Sequence changes in a nanobody modelled against a bacterial DUF1425 protein

The starting design is a nanobody that rests against the strands and nearby loops of a bacterial DUF1425 domain-containing protein, mainly through CDR2 and CDR3. Structures and outcomes alike are computed, not measured, with each change judged by how favorable its predicted interface looks.

Target sequence: MKAHGLALGLVLLLAGCATNTSGVALYGAAGAAPVAEQHQNVNVTLTELSRREQNGLLQVNVAAASTQRGDNKLQYLFYWYDEAGQEVASDGRGWTPLKLHGYQTRTLSALAPSPAARGYRIYVREVIEESY

Starting nanobody: QVQLVESGGGLVQAGGSLRLSCAASGITISTYDMGWYRQAPGKERELVAGIDKIGGLTYYADSVKGRFTISRDNAKNTVYLQMNSLKPEDTAVYYCAANLVLGLLPAYWGQGTQVTVSS

The predicted pose of the binder on its target:
Amino acid sequence: MKAHGLALGLVLLLAGCATNTSGVALYGAAGAAPVAEQHQNVNVTLTELSRREQNGLLQVNVAAASTQRGDNKLQYLFYWYDEAGQEVASDGRGWTPLKLHGYQTRTLSALAPSPAARGYRIYVREVIEESY
Amino acid sequence: QVQLVESGGGLVQAGGSLRLSCAASGITISTYDMGWYRQAPGKERELVAGIDKIGGLTYYADSVKGRFTISRDNAKNTVYLQMNSLKPEDTAVYYCAANLVLGLLPAYWGQGTQVTVSS
Repeated sequence: MKAHGLALGLVLLLAGCATNTSGVALYGAAGAAPVAEQHQNVNVTLTELSRREQNGLLQVNVAAASTQRGDNKLQYLFYWYDEAGQEVASDGRGWTPLKLHGYQTRTLSALAPSPAARGYRIYVREVIEESY
Repeated sequence: QVQLVESGGGLVQAGGSLRLSCAASGITISTYDMGWYRQAPGKERELVAGIDKIGGLTYYADSVKGRFTISRDNAKNTVYLQMNSLKPEDTAVYYCAANLVLGLLPAYWGQGTQVTVSS
């Protein structure tokens, strides 16, 4: 176990957990209470404000609230799921930038890509600063 | 064909630690949100800890935050729950589950492993 120091060092680098774990998520589905948010080392809380149907499509509003004094450069992405929990394909959406000033709350809104979508997951994470 | 096999449960004194393992076969865990649930006698099964397939983010119930740590080793197709500072109220059967969507639709369940914390 201790003899694995150098190998553990390499494994820690390969694990890469620090580069993709700074974020928070909220999950919701029709007929169910939202699952509590997940986060690792990011000062943002997510609260579901509403889930509504608009023209047969699920519309979701989520409050993203900063819990830190300084500005936070973030990005967010919505995922959609059918009643069986399978991801509903959505074309080409990338991460949407989001800047929160200290203690600011912003509403993040999204409309499902098809009537098959009955649930959602939203991720909010810090912008990954590579190559700058 | 799908099997989730939990191990590592047992009897432990309050303040002690246990590490649960969940070895999966018949599925590749990297494509699932993995979760640990528990059920105490007379209570509903509750999600205790989860680890997300997409972002790698973790979820913990308030009652275990700071004491429990979920992890996964996709190469070994195995999920772990490190439980520290155990309390009598942690006594329950602990279940591993592979979820299509964490907290919404578990697809596969393990058989459960008993954890008993004595005062």

Numbering runs sequentially along each chain, without an antibody scheme. Binder D33, in CDR1, and D52, in CDR2, form salt bridges with target R121. Binder I54 lies against target Y79, R121 and Y123, while CDR3 reaches target Y81, A84 and G85. Each mutant is compared with the baseline, the best design so far.

The first mutant, D52→F + Y59→F, alters the CDR2 aspartate paired with target R121 and a tyrosine resting on target A36. It ranks worse, and its position on the target is uncertain. Phenylalanine cannot form the salt bridge, a likely cost, although the missing hydroxyl at 59 may also matter.

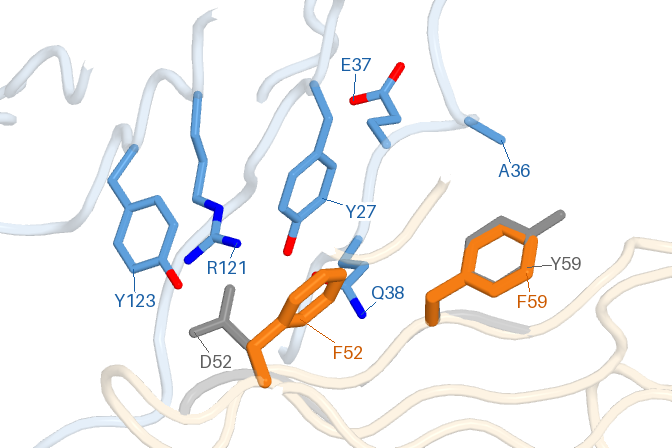
D52→F + Y59→F laid onto the baseline pose near target Y27, A36 and R121, with old side chains gray, new ones orange and target residues blue. Dashes in these pictures mark polar contacts in a single prediction; the text counts only contacts that most of the models share.

L57→R + Y59→S replaces that same tyrosine and a CDR2 leucine lying against target G23, V24 and Q38. The result ranks worse, with no dependable placement. Both changes trade nonpolar surface for polar groups, probably a poor match for the target's valine and alanine.

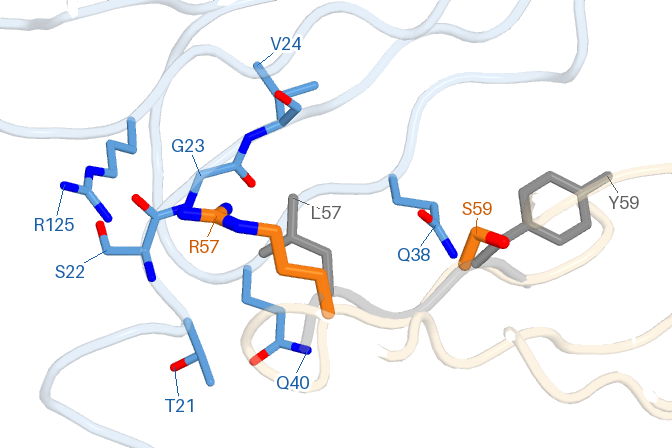
L57→R + Y59→S laid onto the baseline pose near target G23, V24 and Q38.

In CDR3, L100→Y + L105→E changes leucines that touch target G85 and A84, respectively. This mutant ranks worse and finds no clear position. Glutamate may be ill suited to a spot beside an alanine, but its effect cannot be separated from the tyrosine's.

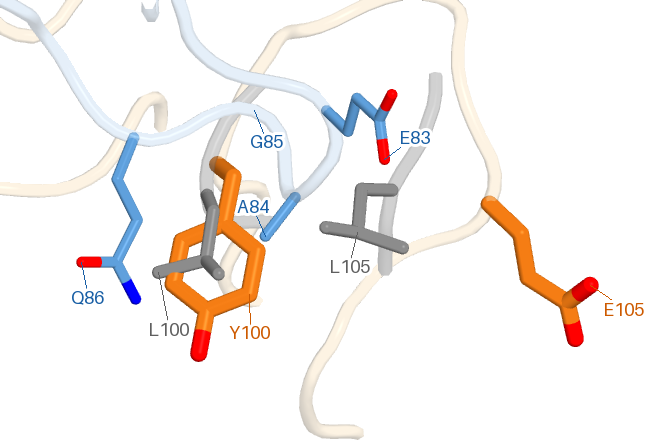
L100→Y + L105→E beside target E83, A84, G85 and Q86.

I54→D + L102→I + L105→A involves the isoleucine against target Y79, R121 and Y123, a leucine grazing target Y27, Q38 and R121, and the leucine on target A84. The combination ranks worse, and its pose is unresolved. Despite the nearby arginine, aspartate is probably a poor substitute for a hydrocarbon side chain among tyrosine rings.

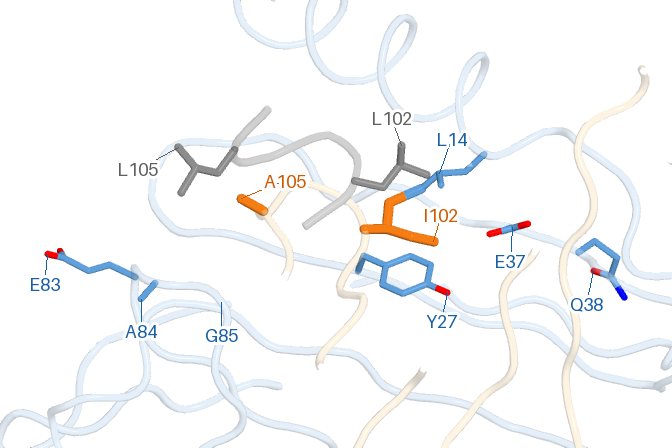
L102→I + L105→A near target Y27, Q38 and A84.

In G50→H + I51→S + L100→H, the glycine has no lasting target contact, the isoleucine only brushes target Q38, and the leucine meets target G85. The mutant ranks worse and cannot be placed reliably. The contacts explain little, though the first two changes could disturb the base of CDR2.

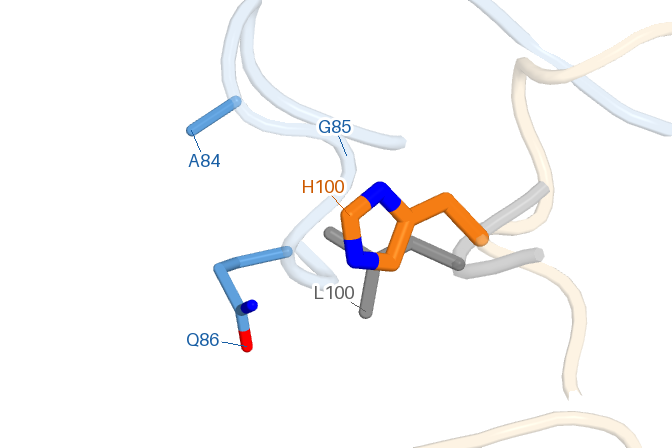
L100→H beside target A84, G85 and Q86.

G55→V + L102→M replaces a CDR2 glycine whose backbone hydrogen-bonds to target Y123, along with the lightly engaged CDR3 leucine. It ranks better and becomes the baseline. The pose shifts: V55 lies against target W95 and Y123, binder K53 gains a hydrogen bond to target Y79, and M102 remains peripheral. Covering the aromatic rings with a nonpolar side chain is the likeliest benefit, though neither change is tested alone.

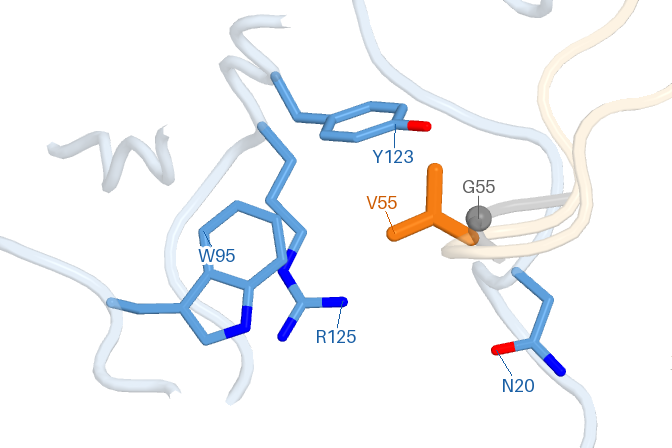
G55→V near target W95, Y123 and R125.

L57→I + L100→I swaps two leucines for their isomer, one now lying along target S22 to A25 and Y123, the other on target G85 and Q86. The pair ranks worse, with no settled pose. Since the chemistry is preserved, branching closer to the backbone may spoil the fit at either site.

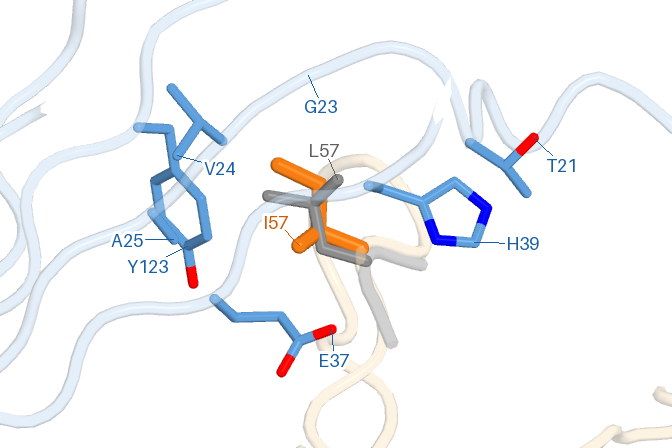
L57→I near target G23, V24, A25 and Y123.

V55→Y + L100→R + L104→S changes the valine on target W95 and Y123, the leucine on target G85 and Q86, and a leucine skimming target E83 to G85. This mutant ranks far better, and all three changes are carried forward.

In the shifted pose, Y55 keeps both aromatic partners and hydrogen-bonds to target Y79, R100 meets target G85, and S104 grazes target A29. Binder D52 gains contact and a hydrogen bond with target Y27, while binder K53 loses its bond to Y79 and sits near the like-charged target R121. A ring plausibly suits the aromatic patch better than valine, but the gain belongs to the set.

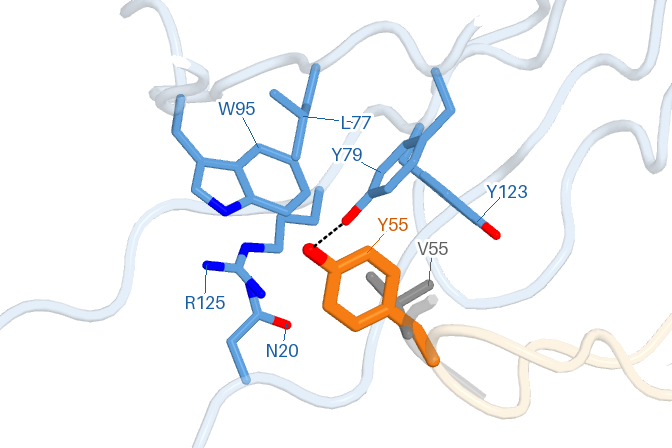
V55→Y among target L77, Y79, W95 and Y123.

D33→I + I54→V alters two binder residues that meet target R121, one by a salt bridge and the other while also touching target Y79 and Y123. It ranks far worse, leaving the pose in doubt. Losing the charge pair and shortening the nonpolar side chain could each contribute.

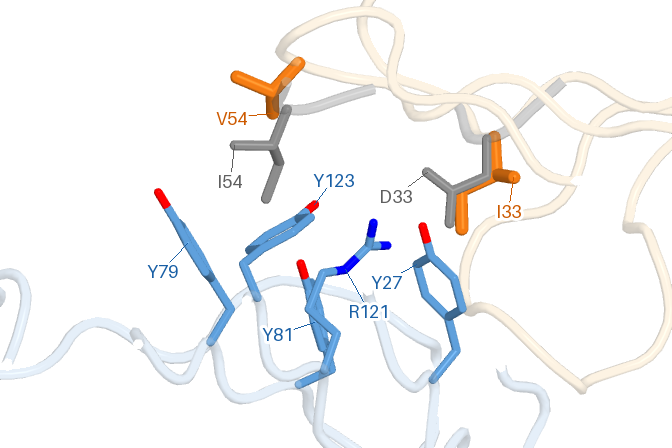
D33→I + I54→V laid onto the baseline pose near target Y79, R121 and Y123.

L57→M + G103→E replaces the leucine on target G23, V24 and Y123 and a CDR3 glycine just reaching target A32 and V35. The mutant ranks far worse and adopts a different pose. M57 moves to target A29, Y81 and G85. E103 lies among target Y79, W95 and Y123, hydrogen-bonding to Y79 and pairing with target R121. These new contacts apparently do not make up for the arrangement they displace.

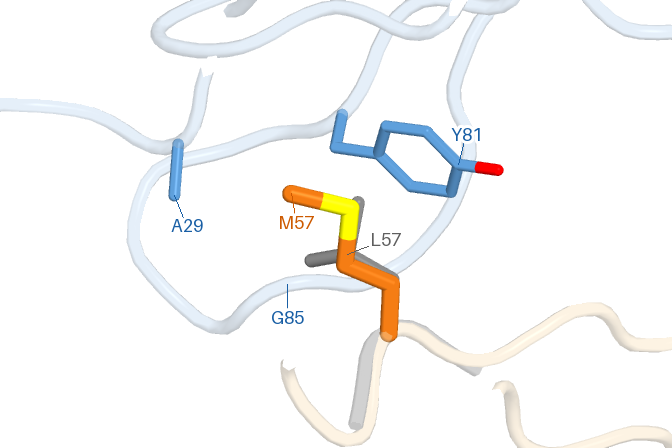
L57→M near target A29, Y81 and G85, with the old binder laid onto the new pose.

D33→E + T58→S makes conservative changes to the aspartate paired with target R121 and a CDR2 threonine hydrogen-bonded to target Q40. It ranks far worse, without a trustworthy placement. Charge and hydroxyl both survive, which suggests that the acid's reach or the threonine's shape matters.

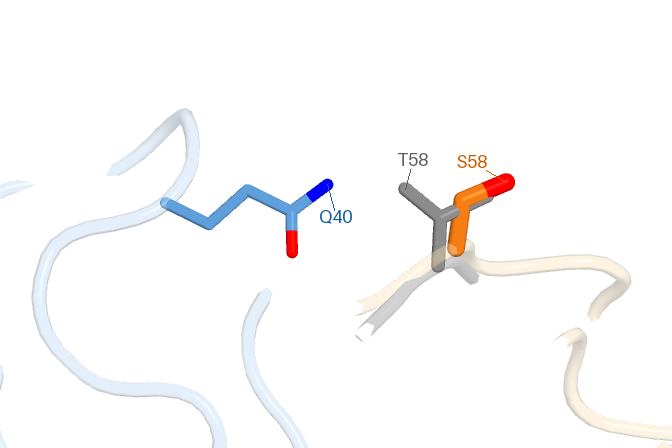
T58→S laid onto the baseline pose beside target Q40.

S104→G + A107→L changes a CDR3 serine at the edge of target A29 and an alanine with no steady partner. The mutant ranks better and is adopted as the baseline. G104 only skims target A29 and A32, and L107 stays clear of the interface. Binder R100, however, gains contact with target Q86 and a backbone hydrogen bond to target R121. The benefit may be indirect, through the shape of CDR3.

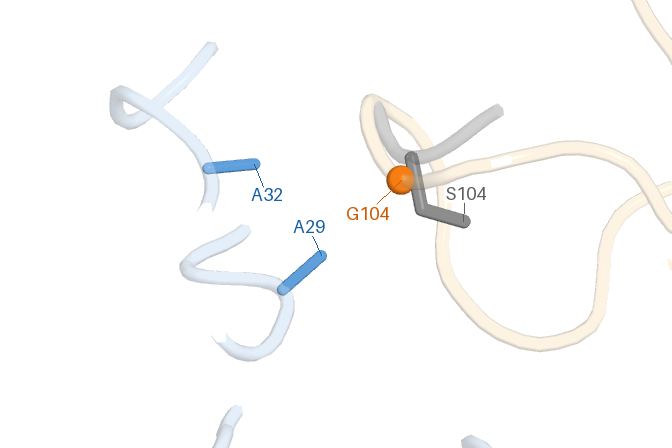
S104→G near target A29 and A32.

I54→L + Y55→P alters the CDR2 neighbors that together cover target Y79, W95, R121 and Y123. This pair ranks far worse, and no clear pose emerges. Proline removes the aromatic ring and constrains the backbone, while leucine may fit differently from isoleucine.

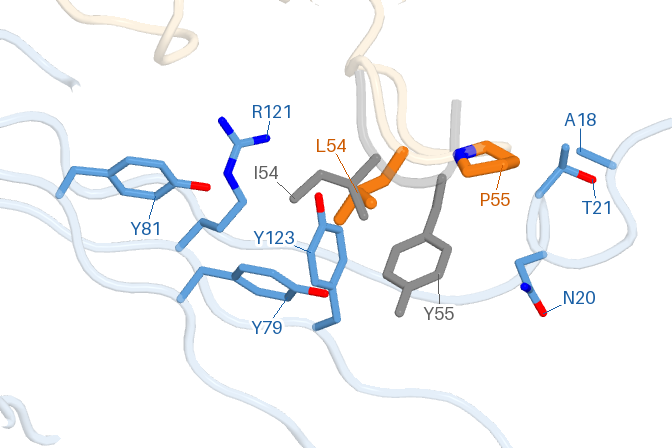
I54→L + Y55→P laid onto the baseline pose near target Y79, R121 and Y123.

Y55→D + M102→F replaces the tyrosine on target W95 and Y123 and the methionine, which now rests on target Y27. The result ranks far worse, with an uncertain position. A short, charged side chain probably covers the aromatic patch poorly, and phenylalanine may crowd Y27.

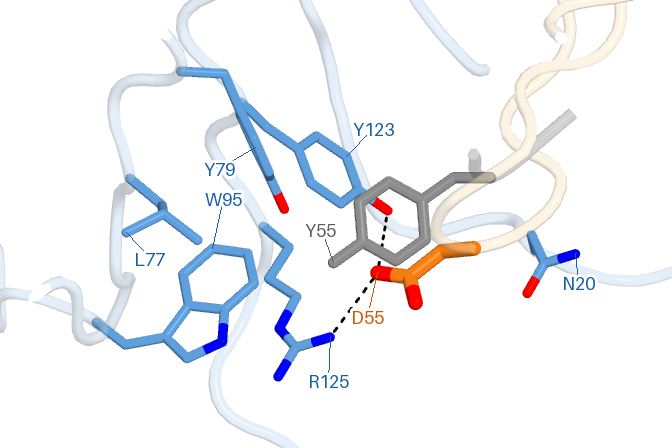
Y55→D among target Y79, W95 and Y123.

D33→R + R100→T changes the acid paired with target R121 and the arginine that lies on target G85 and Q86 and bonds to R121 through backbone. It ranks far worse and has no reliable pose. Reversing the charge at 33 would be expected to turn attraction into repulsion.

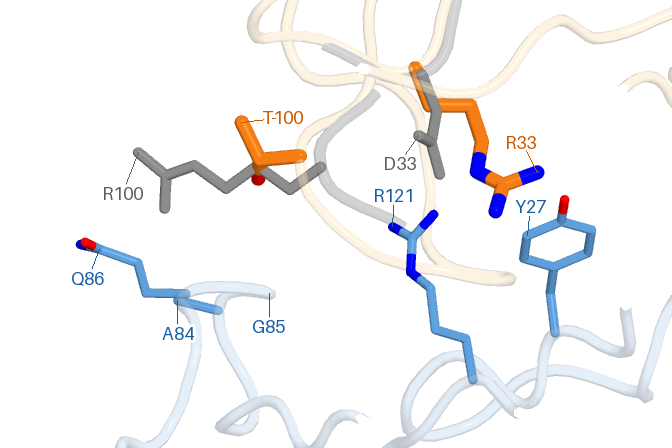
D33→R + R100→T laid onto the baseline pose near target G85, Q86 and R121.

I54→F + R100→K again alters the isoleucine against target Y79, R121 and Y123 and the arginine on target G85 and Q86. The mutant ranks far worse, its placement unclear. Phenylalanine may be too bulky here, or lysine may keep the charge without matching arginine's shape.

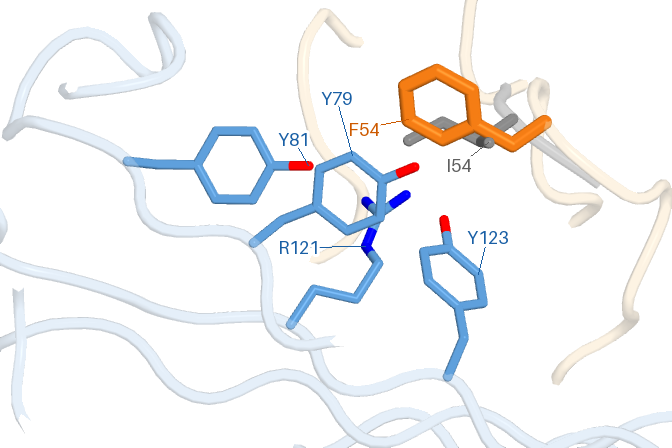
I54→F among target Y79, Y81, R121 and Y123.

R100→W + V101→K replaces that arginine and the adjacent valine, which touches target A29 and Y81. This also ranks far worse, with no well-defined pose. Lysine would bring a charge into a largely nonpolar contact, and tryptophan may be hard to accommodate beside the target loop.

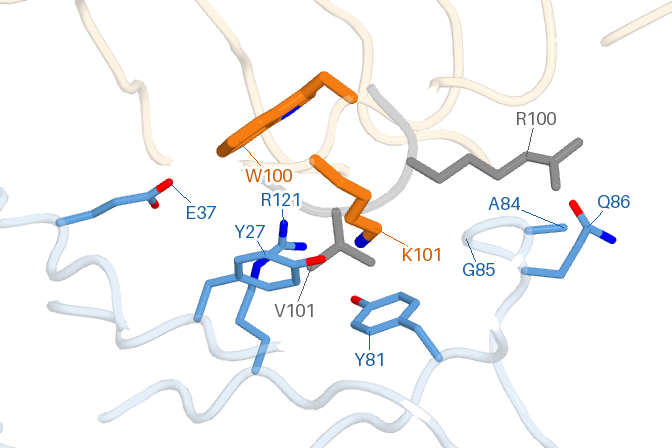
R100→W + V101→K near target Y81, G85, Q86 and R121.

Y55→V + R100→Y returns valine to the site on target W95 and Y123 and changes the arginine on target G85 and Q86. It ranks worse. V55 touches Y123 but not W95, while Y100 lies on target A84 and G85 and keeps the backbone bond to target R121. Losing contact with W95 or Q86 may account for the decline.

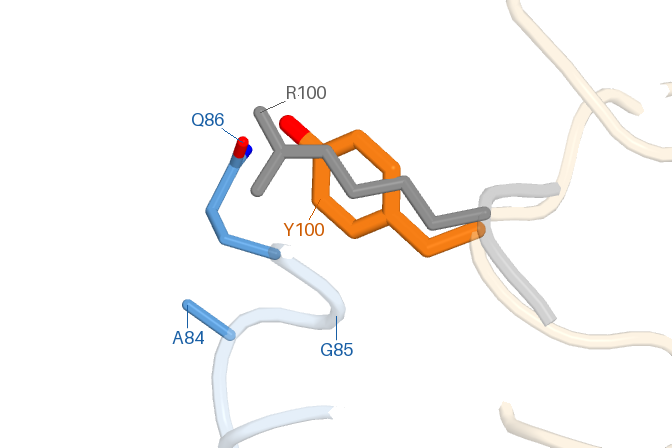
R100→Y beside target A84, G85 and Q86.

The best design overall carries G55→Y + L100→R + L102→M + L104→G + A107→L. It ranks far better than the start, and its interface is predicted with confidence.

Final nanobody: QVQLVESGGGLVQAGGSLRLSCAASGITISTYDMGWYRQAPGKERELVAGIDKIYGLTYYADSVKGRFTISRDNAKNTVYLQMNSLKPEDTAVYYCAANRVMGGLPLYWGQGTQVTVSS

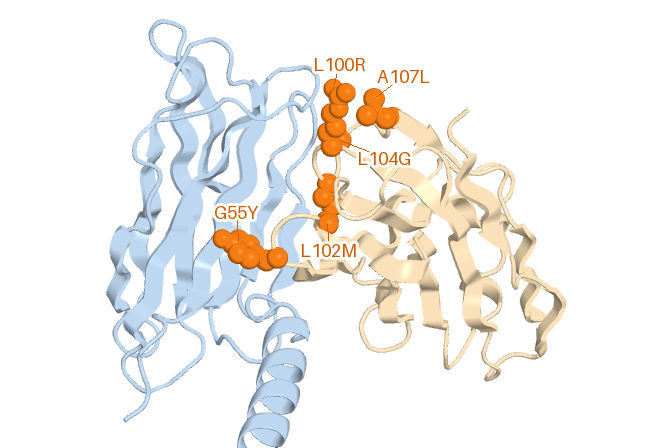
The final complex, with the target pale blue, the binder pale orange and side chains that differ from the start as orange spheres.

The predictions favor a binder that engages target R121 and the aromatic residues around it, although changes made in groups leave individual contributions uncertain. Aspartates at binder 33 and 52 pair with R121, and D52 also hydrogen-bonds to target Y27 and Y123. Isoleucine at 54 and tyrosine at 55 cover target Y79, W95 and Y123. Leucine at 57 lies on target T21, G23, V24 and Y123, tyrosine at 59 rests on target V35 to E37, and framework K65 pairs with E37. In CDR3, the favored residues are arginine at 100 against target G85 and Q86, valine at 101 against target A29 and Y81, and methionine at 102 against Y27. Glycine at 104 with leucine at 107 may help indirectly.

The predictions argue against removing either aspartate, adding charge at 54, 55, 57 or 101, and placing proline at 55. Even close substitutes at 33, 54, 57 and 100 appear only in mutants that rank lower, so this target seems to want the particular shape of those side chains as well as their chemistry.